# Edits to a minibinder against a THD domain-containing protein

The target is a THD domain-containing protein from Euteleostomi.

Target sequence: GMRNRRRKREPERSTHKQSFLHLVAKRNTPLIQQAGSSTVIPLSVAIKHGQALSEKENRILVHEDGYYMVFGQIMYFNTGNPMGHIIQRRKFNVVGSESREVALFRCVQSMPKAQASNSCYTAGFIKLDQGDELELLIPDRPYADVSVNEDSTFFGALQLL

Starting binder sequence: MSEEAKELLDELDDIPEEIKNDDDVEVEPGALKQFMKSIRRALKIFLKQGNDKLVKIILKSLQ

Co-folded model of the target and the binder:
């Protein structure tokens, strides 16, 4: 009946719902090696709220145009070299000769010789379009040694008003 | 940190209960605490950069 028009989509018309997503590293799961020597961390959903953000294939999928805060942290075990990662946008719509992949935020951290591990956290503010995807990448490190503890390695986003 | 910045960060302490009570939230135990810690860290970064406007927008987005 018409009362059923108040179905689940009514949350879009109710009081404002904060859309946010928090992904955490999966335990006991091998890192994913991508073409071009990038490493991707297997992730699982720890929190999901609202309709604007979801997890797809270790990426954050954006369902609504708007502004977002995005953040990521990776903890690395010692390699003696500076370590880092990027948060990358994969554009749904590509215009002209622009690149589909755009690095949004970059994190670089030193690895002091006396330290077995260190972490690198970054957060930023960005406008995104429906269909865009976000990914957390370790560029140019095909065998990075990272902590898969949930408190150490995570990736998330929050839809802004 | 200025007194205004401290007041903005304190507003974050009032938000977790509202989120916790929402039907659509929750996948893993303890995950809300982790999420809020990450938000607080982001707010501190933005405040150090002088971006109080962004901090206010983030706080409103969580309410």
């Amino acid at each position: 009946g018409m009362r059923n028009r108040r179905r689940k989509r009514e949350p879009e018309r109710s009081t404002h719902k904060q859309s946010f997503l928090h992904l955490v590293a999966k335990r006991n799961t091998p890192l994913i090696q991508q073409a071009g020597s990038s490493t991707v961390i297997p992730l699982s959903v720890a929190i999901k709220h609202g309709q604007a953000l979801s997890e797809k294939e270790n990426r954050i999928l954006v369902h609504e145009d708007g502004y977002y805060m995005v953040f990521g942290q990776i903890m690395y075990f010692n390699t003696g070299n500076p370590m880092g990662h990027i948060i990358q946008r994969r554009k749904f719509n590509v215009v002209g000769s622009e690149s589909r992949e755009v690095a949004l935020f970059r994190c670089v951290q030193s690895m002091p010789k006396a330290q077995a591990s260190n972490s690198c956290y970054t957060a930023g503010f960005i406008k995104l379009d429906q269909g865009d995807e976000l990914e957390l990448l370790i560029p140019d490190r095909p065998y990075a040694d990272v902590s898969v503890n949930e408190d150490s390695t995570f990736f998330g986003a929050l839809q802004l008003l | 940190m200025s007194e205004e910045a401290k007041e903005l960060l304190d507003e974050l302490d009032d938000i977790p209960e509202e989120i916790k009570n929402d039907d659509d939230v929750e996948v893993e135990p303890g995950a809300l605490k982790q999420f809020m810690k990450s938000i607080r860290r982001a707010l501190k970064i933005f405040l150090k950069q002088g971006n109080d406007k962004l901090v206010k927008i983030i706080l409103k987005s969580l309410q």

All structures and binding outcomes here come from computed models of the interface, not from measurement.

1. The first mutant carries S61->Q in helix 3 of the starting binder, which serves as the initial template. S61 rests against target L160 and hydrogen-bonds to the backbone of target L161. The binder with S61->Q is predicted to underperform the template. Q61 still touches L160, but its hydrogen bond moves to the backbone of that residue, and binder I58 loses contact with target M69. The longer side chain may be harder to fit where the helix meets the end of the target chain. The edit is dropped.

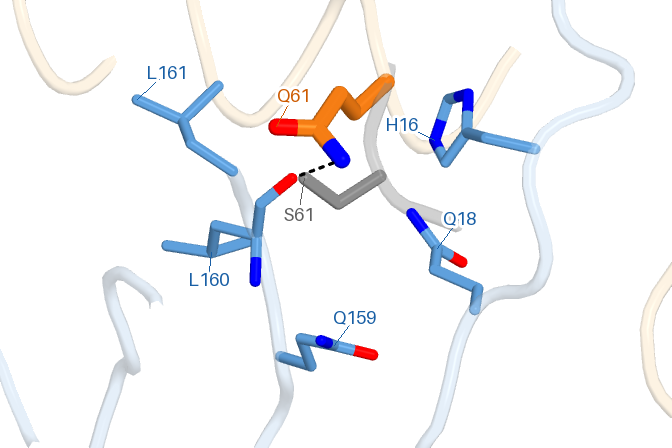
S61->Q near target Q18, L160 and L161, with the old side chain in gray, the new one in orange and target residues in blue. Only one of the repeated predictions is pictured each time, with dashes for its possible hydrogen bonds; only those that persist from model to model count as bonds in the text.

2. Q34->E alters a helix 2 residue that lies against target D151 and hydrogen-bonds to it. The model says this edit leaves the interface about as strong as before. E34 stays against D151 but trades the hydrogen bond for a close approach of like charges, while binder L62 gains contact with target F20. Tolerance of this unfavorable pairing suggests that the original bond contributes little. The template keeps Q34.

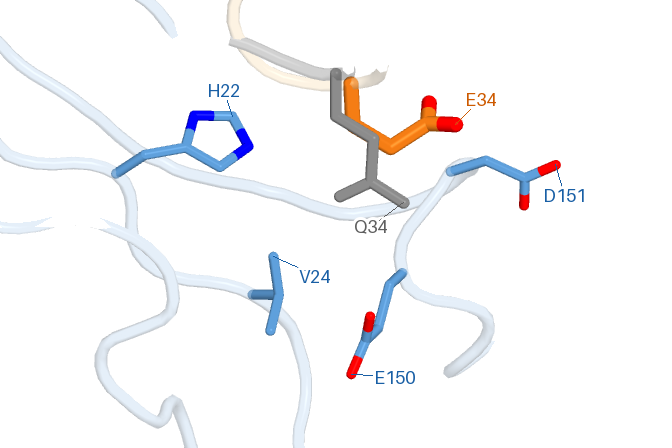
Q34->E beside target H22, V24, E150 and D151.

3. This mutant combines A31->W in helix 2 with I58->M in helix 3. A31 sits against target A46 and I47, and I58 against target M69. Swapping in the pair is expected to leave a much weaker binder. The model cannot place the mutant on the target with confidence, so its contacts are unknown. Tryptophan may be too bulky for a spot where alanine already reaches the target strand, though its effect cannot be separated from that of M58. Neither edit is kept.

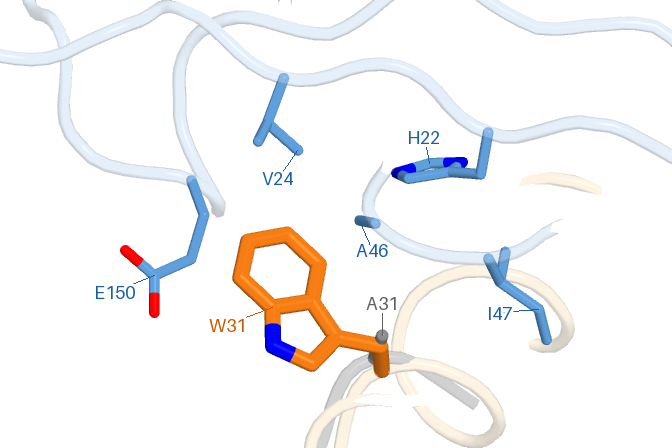
A31->W near target V24, A46 and I47.

4. A31->G and S38->G both fall in helix 2. A31 touches target A46 and I47, while S38 touches target F71 and F154 and forms a backbone-mediated hydrogen bond with target Y121. The binder with both edits is predicted to outbind the template. G31 only grazes its former partners, and G38 keeps just the bond to Y121. Elsewhere, binder D22 gains a salt bridge with target K17, and binder I58 reaches target L158. Glycine usually costs helix stability, but removing these side chains may let the helix settle more comfortably on the target's strands. The pair is carried forward as the new template, with the share of each edit unknown.

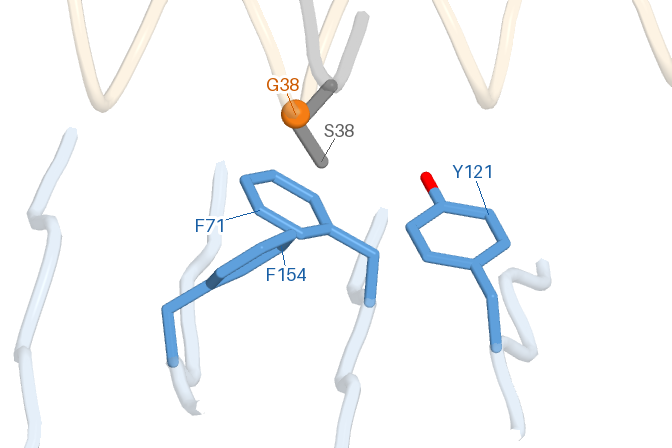
S38->G facing target F71, Y121 and F154.

5. N21->D in helix 1 is paired with Q63->D at the binder's C-terminus. N21 has no consistent partner on the target, and Q63 makes a backbone-mediated hydrogen bond with target R13. The model says the pair weakens the interface. D21 merely brushes target H49, and D63 brushes target K17. Binder I19 leaves target F20, and the bridge from binder D22 to K17 opens, although helix 2 gains contacts with target M69, E150 and L158. Extra negative charge beside the binder's already acidic loop may unsettle that region, but the contacts give no clear cause. Both edits are dropped.

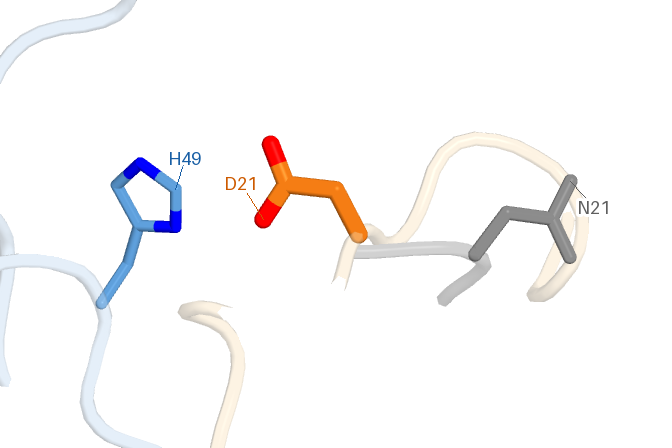
N21->D near target H49, with the old binder laid onto the new pose.

6. R41->K changes a helix 2 residue that hydrogen-bonds to target Q73 and lies against target Y121. Swapping in lysine is expected to leave an about equally good binder. K41 retains both interactions, with minor shifts elsewhere around target E150 and K17. Both side chains offer an aliphatic stem for the tyrosine ring and a hydrogen-bond donor at the tip, which probably makes them interchangeable here. The template is unchanged.

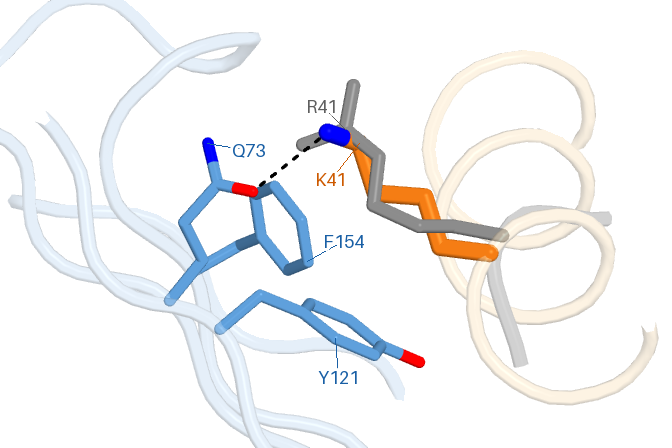
R41->K beside target Q73, Y121 and F154.

7. This mutant carries G38->I, R41->I and S61->D. G38 hydrogen-bonds through its backbone to target Y121, and R41 engages Y121 and target Q73. S61 now touches target Q18, L158 and L160 and bonds to the backbone of L161. The binder with these edits is predicted to underperform the template by a wide margin. No reliable bound arrangement emerges. Each edit is a plausible cause: I38 adds bulk at a close approach, I41 has no polar tip for Q73, and D61 puts a charge among leucines. None is kept.

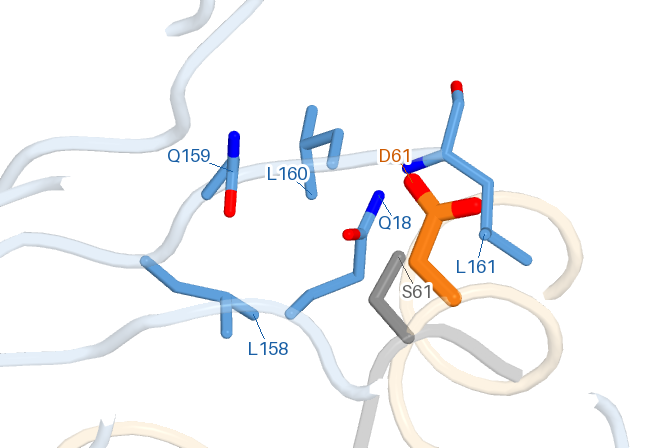
S61->D near target Q18, L158, L160 and L161, with the mutant laid onto the template's pose.

8. E28->K reverses a charge on the binder's short strand, where E28 touches target A46 and pairs with it backbone to backbone. The model says the edit leaves the interface essentially intact. K28 preserves the pairing and adds a salt bridge with target E150, which also gains a hydrogen bond from binder Q34. The bridge from binder D22 to target K17 is lost. The backbone pairing, which needs no particular side chain, probably matters more than these exchanges. The template keeps E28.

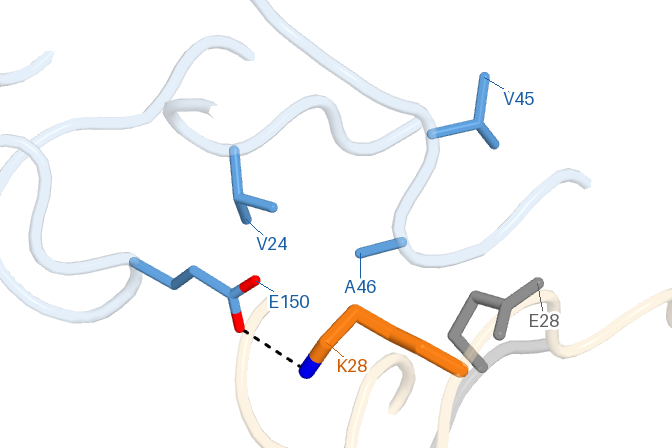
E28->K near target V45, A46 and E150.

9. D24->H in the loop after helix 1 comes with I58->E in helix 3. D24 lies against target H49, and I58 against target M69 and L158. Swapping in these residues is expected to leave a far weaker binder. The predicted placement is too uncertain to reveal contacts. Burying a carboxylate against methionine and leucine is usually costly, which makes E58 a likely cause, but H24 may also contribute. Both edits are dropped.

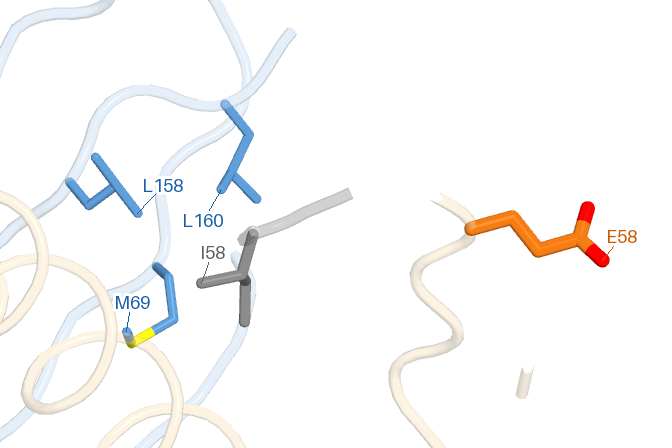
I58->E near target M69, L158 and L160, with the mutant laid onto the template's pose.

10. Q63->L replaces the binder's last residue, which has a backbone-mediated hydrogen bond with target R13. The binder with Q63->L is predicted to roughly match the template. L63 loses that bond and makes only glancing contact with target T15. Binder Q34 gains contact with target E150, and the bridge from binder D22 to target K17 disappears again. Neither lost interaction appears essential, perhaps because both involve mobile loops. The edit is not carried forward.

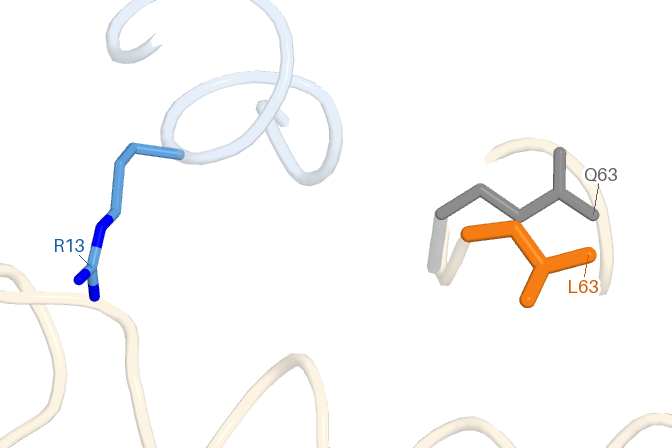
Q63->L near target R13.

11. V25->W, F35->Y and I57->Y place new aromatic side chains in the loop, helix 2 and helix 3, respectively. V25 touches target I47 and H49, F35 nestles among target F20, H22, I47 and F71, and I57 touches target L160. The model says the combination greatly weakens the interface. All the original partners of these positions remain. W25 also reaches F20 and hydrogen-bonds to H49, while Y57 reaches target L161 and bonds to the backbone of L160. However, binder I58 loses target L158, and binder S61 loses target Q18. The added bulk may shift helix 3, or the hydroxyl of Y35 may be buried without a partner, but the contacts single out no edit. None is kept.

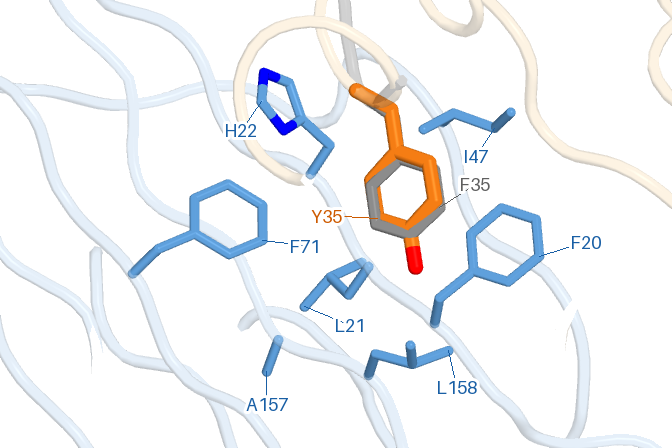
F35->Y among target F20, H22, I47, F71 and L158.

12. Q34->V returns to a helix 2 residue that, in the present template, only skims target H22, V24, A46, E150 and D151. Swapping in valine is expected to leave a stronger binder. V34 settles against H22 and E150. Binder V25 also gains contact with target F20, and binder K37 hydrogen-bonds to the backbone of D151. A compact nonpolar side chain probably fits this spot more snugly than the long, polar glutamine or glutamate. This mutant becomes the template.

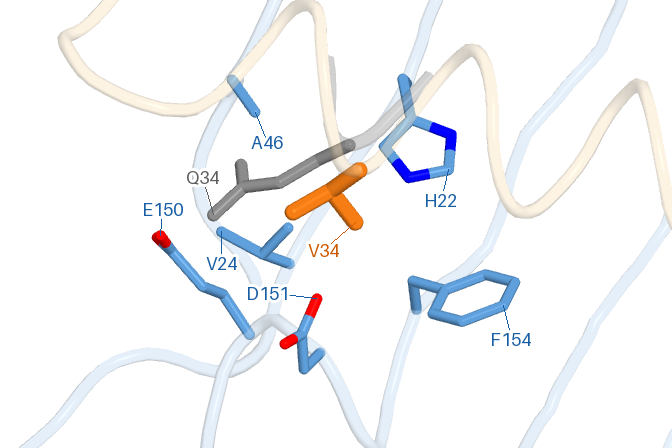
Q34->V near target H22, V24, E150 and D151.

13. F35->L alters the helix 2 residue surrounded by target F20, H22, I47 and F71. The binder with F35->L is predicted to fall far short of the template. L35 keeps its other partners but no longer reaches F71. Binder V25 loses F20 and binder S61 loses target L158, while new contacts appear with target H49, M69 and L160. The short, branched leucine may fit this largely aromatic pocket poorly, so the missing F71 contact need not be the whole cause. The template keeps F35.

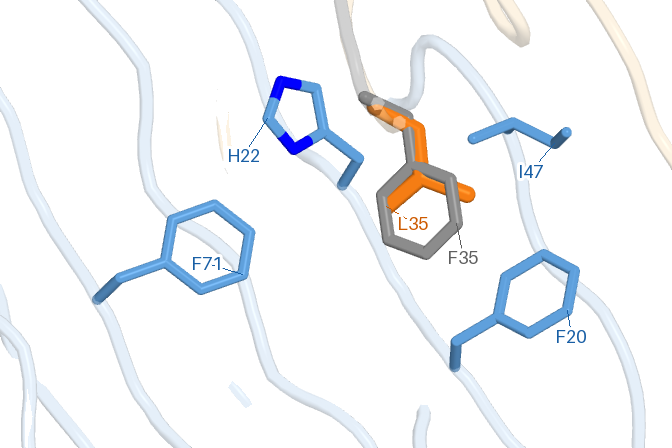
F35->L among target F20, H22, I47 and F71.

14. G31->L and I39->W both lie in helix 2. G31 is in faint contact with target A46 and I47, and I39 rests on target F71. The model says these edits sharply weaken the interface. It finds no dependable way to dock the mutant. As in mutant 3, a large residue at position 31 may collide with the target strand, but tryptophan could equally crowd F71. Both edits are dropped.

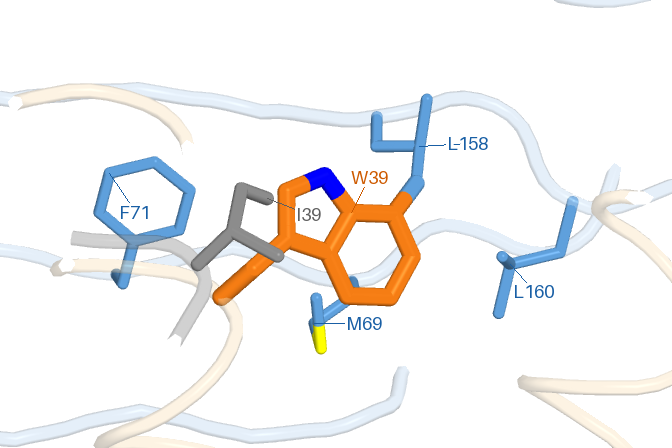
I39->W near target M69, F71 and L158.

15. I58->M, K60->V and S61->I rework the end of helix 3. I58 touches target M69 and L158, and K60 touches target L161. S61 sits among target Q18, L158 and L160 and bonds to the backbone of L161. Swapping in all three is expected to leave a much weaker binder. M58 and I61 both miss L158, I61 lacks the hydrogen bond, and V60 has no lasting contact. Binder I39 picks up L158, but binder I57 loses L160 and binder V25 loses target F20. Helix 3 appears to lose its close fit, with no single edit clearly responsible. The template is unchanged.

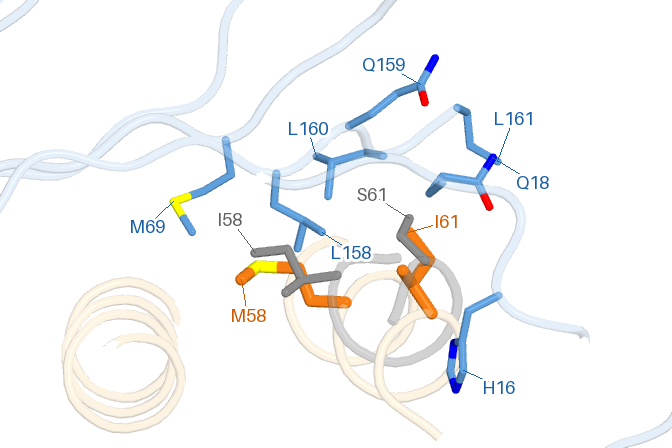
S61->I and I58->M near target Q18, M69, L158, L160 and L161.

16. This mutant carries F35->M and I45->M in helix 2. F35 occupies the pocket of target F20, H22, I47 and F71, and I45 lies against target Y121. The binder with both methionines is predicted to perform about as well as the template. M35 loses F71, M45 shifts from Y121 to target A123, and binder E26 gains a salt bridge with target K48. Since L35 also loses F71, that contact alone does not explain the difference from mutant 13. Flexible, unbranched methionine may adapt to the pocket better than leucine, or M45 may compensate. Neither edit is carried forward.

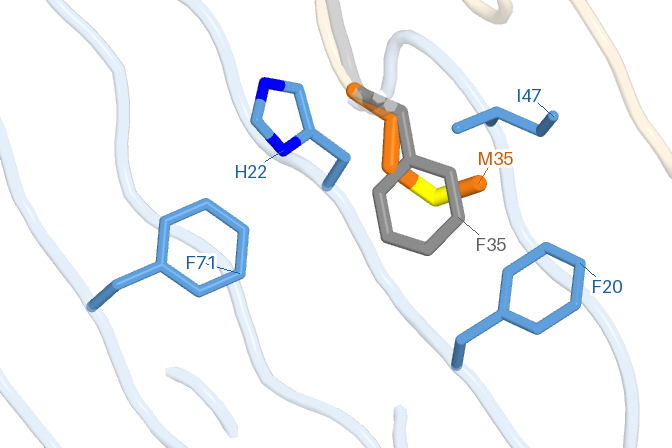
F35->M among target F20, H22, I47 and F71.

17. R41->Q in helix 2 is combined with S61->Y in helix 3. R41 engages target Q73 and Y121, while S61 touches target Q18, L158 and L160 and bonds to the backbone of L161. The model says the pair weakens the interface severely. Q41 stays on Y121 but loses the bond to Q73. Y61 gives up L161 and forms hydrogen bonds with target Q18, S19 and Q159. Binder V25, K37 and I57 lose their contacts with target F20, D151 and L160, respectively. The large ring may gain its new bonds by displacing the binder, though the lost Q73 bond could also matter. Both edits are dropped.

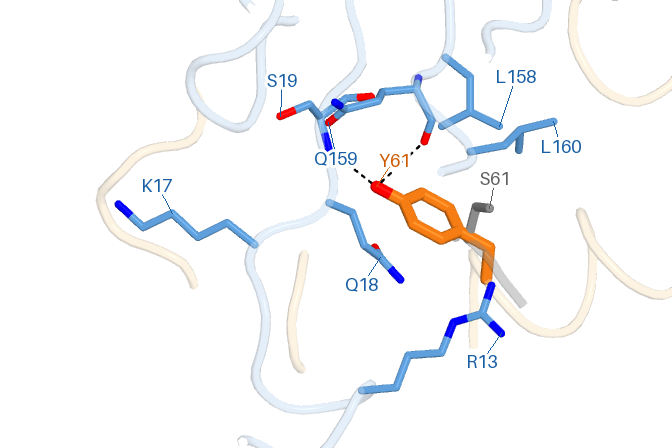
S61->Y near target Q18, S19, L158, Q159 and L160.

18. P16->M in helix 1 accompanies K37->N and R41->K in helix 2. P16 has no regular contact with the target, K37 hydrogen-bonds to the backbone of target D151, and R41 engages target Q73 and Y121. Swapping in these residues is expected to leave a stronger binder. Neither M16 nor N37 holds a steady contact, and K41 preserves the interactions of arginine. Binder E26 gains a salt bridge with target K48, and binder K60 reaches target H16. The contacts at the edited sites do not explain the gain. R41->K alone makes little difference in mutant 6, so an indirect effect on the binder's shape, perhaps from removing proline, is plausible. All three edits enter the template.

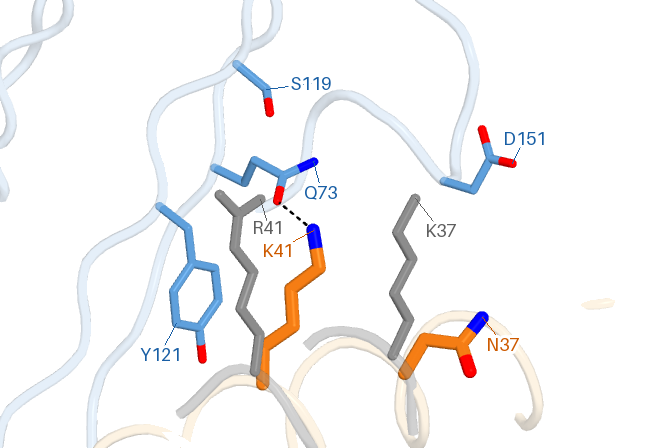
R41->K and K37->N near target Q73, Y121 and D151.

19. I19->F in helix 1 is paired with E28->Y on the strand. I19 touches target F20, and E28 pairs backbone to backbone with target A46. The binder with these edits is predicted to be on a par with the template. F19 stays on F20, and Y28 keeps the pairing while also touching target V45. Binder V25 gains target K17, but binder L32 loses target I47 and binder F46 loses target M69. Both positions seem to have room for a ring without a net benefit from it. Neither edit is kept.

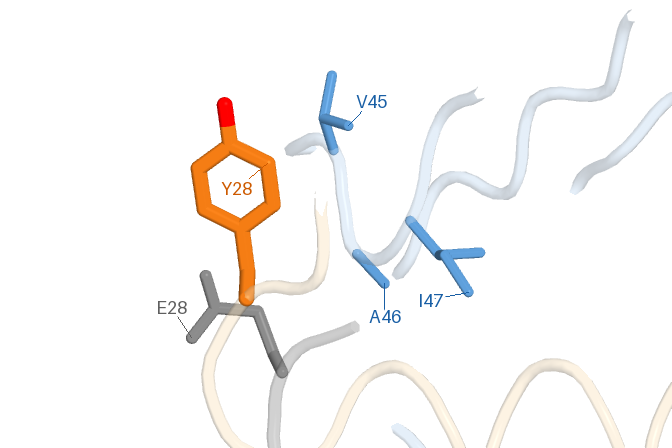
E28->Y beside target V45, A46 and I47.

The best design overall is mutant 18, which differs from the start by P16->M, A31->G, Q34->V, K37->N, S38->G and R41->K. It is predicted to bind far better than the starting design, and its interface is modelled with confidence.

Final binder sequence: MSEEAKELLDELDDIMEEIKNDDDVEVEPGGLKVFMNGIRKALKIFLKQGNDKLVKIILKSLQ

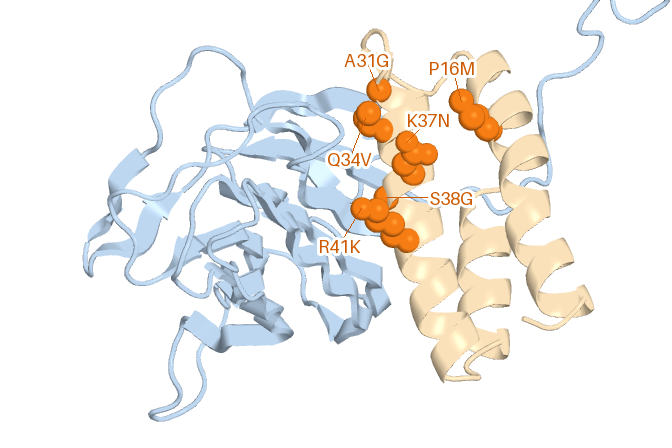
The whole final complex, with the target in pale blue, the binder in pale orange and side chains that differ from the start as orange spheres.

The predictions favor a binder that lays helix 2 closely across the target's strands. Binder F35 fills the pocket of target F20, H22, I47 and F71, where leucine is costly and methionine is tolerated alongside I45->M. Glycines at binder positions 31 and 38 are favored as a pair, and every mutant with a bulky residue at either site fares much worse, though always with other edits present. Position 34 favors compact, nonpolar valine over glutamine. Position 41 accepts lysine or arginine, each able to lie along target Y121 and donate a hydrogen bond to target Q73.

Around this core, the models favor nonpolar coverage of target M69, F71, A123, F125, L158 and L160, supplied by binder I39, A42, F46, L54, I57, I58 and L62. Position 61 appears to need a small polar residue such as serine, which fits beside target Q18 and bonds to the backbone of L161. Binder E26 and E28 pair through their backbones with target K48 and A46, and the side chain at 28 can vary widely.

The predictions argue against bulk at the close approaches of helices 2 and 3, and probably against acidic residues facing the target's methionine and leucine patch. Peripheral salt bridges come and go with little relation to the outcome, and extra hydrogen bonds do not appear to make up for a disturbed fit.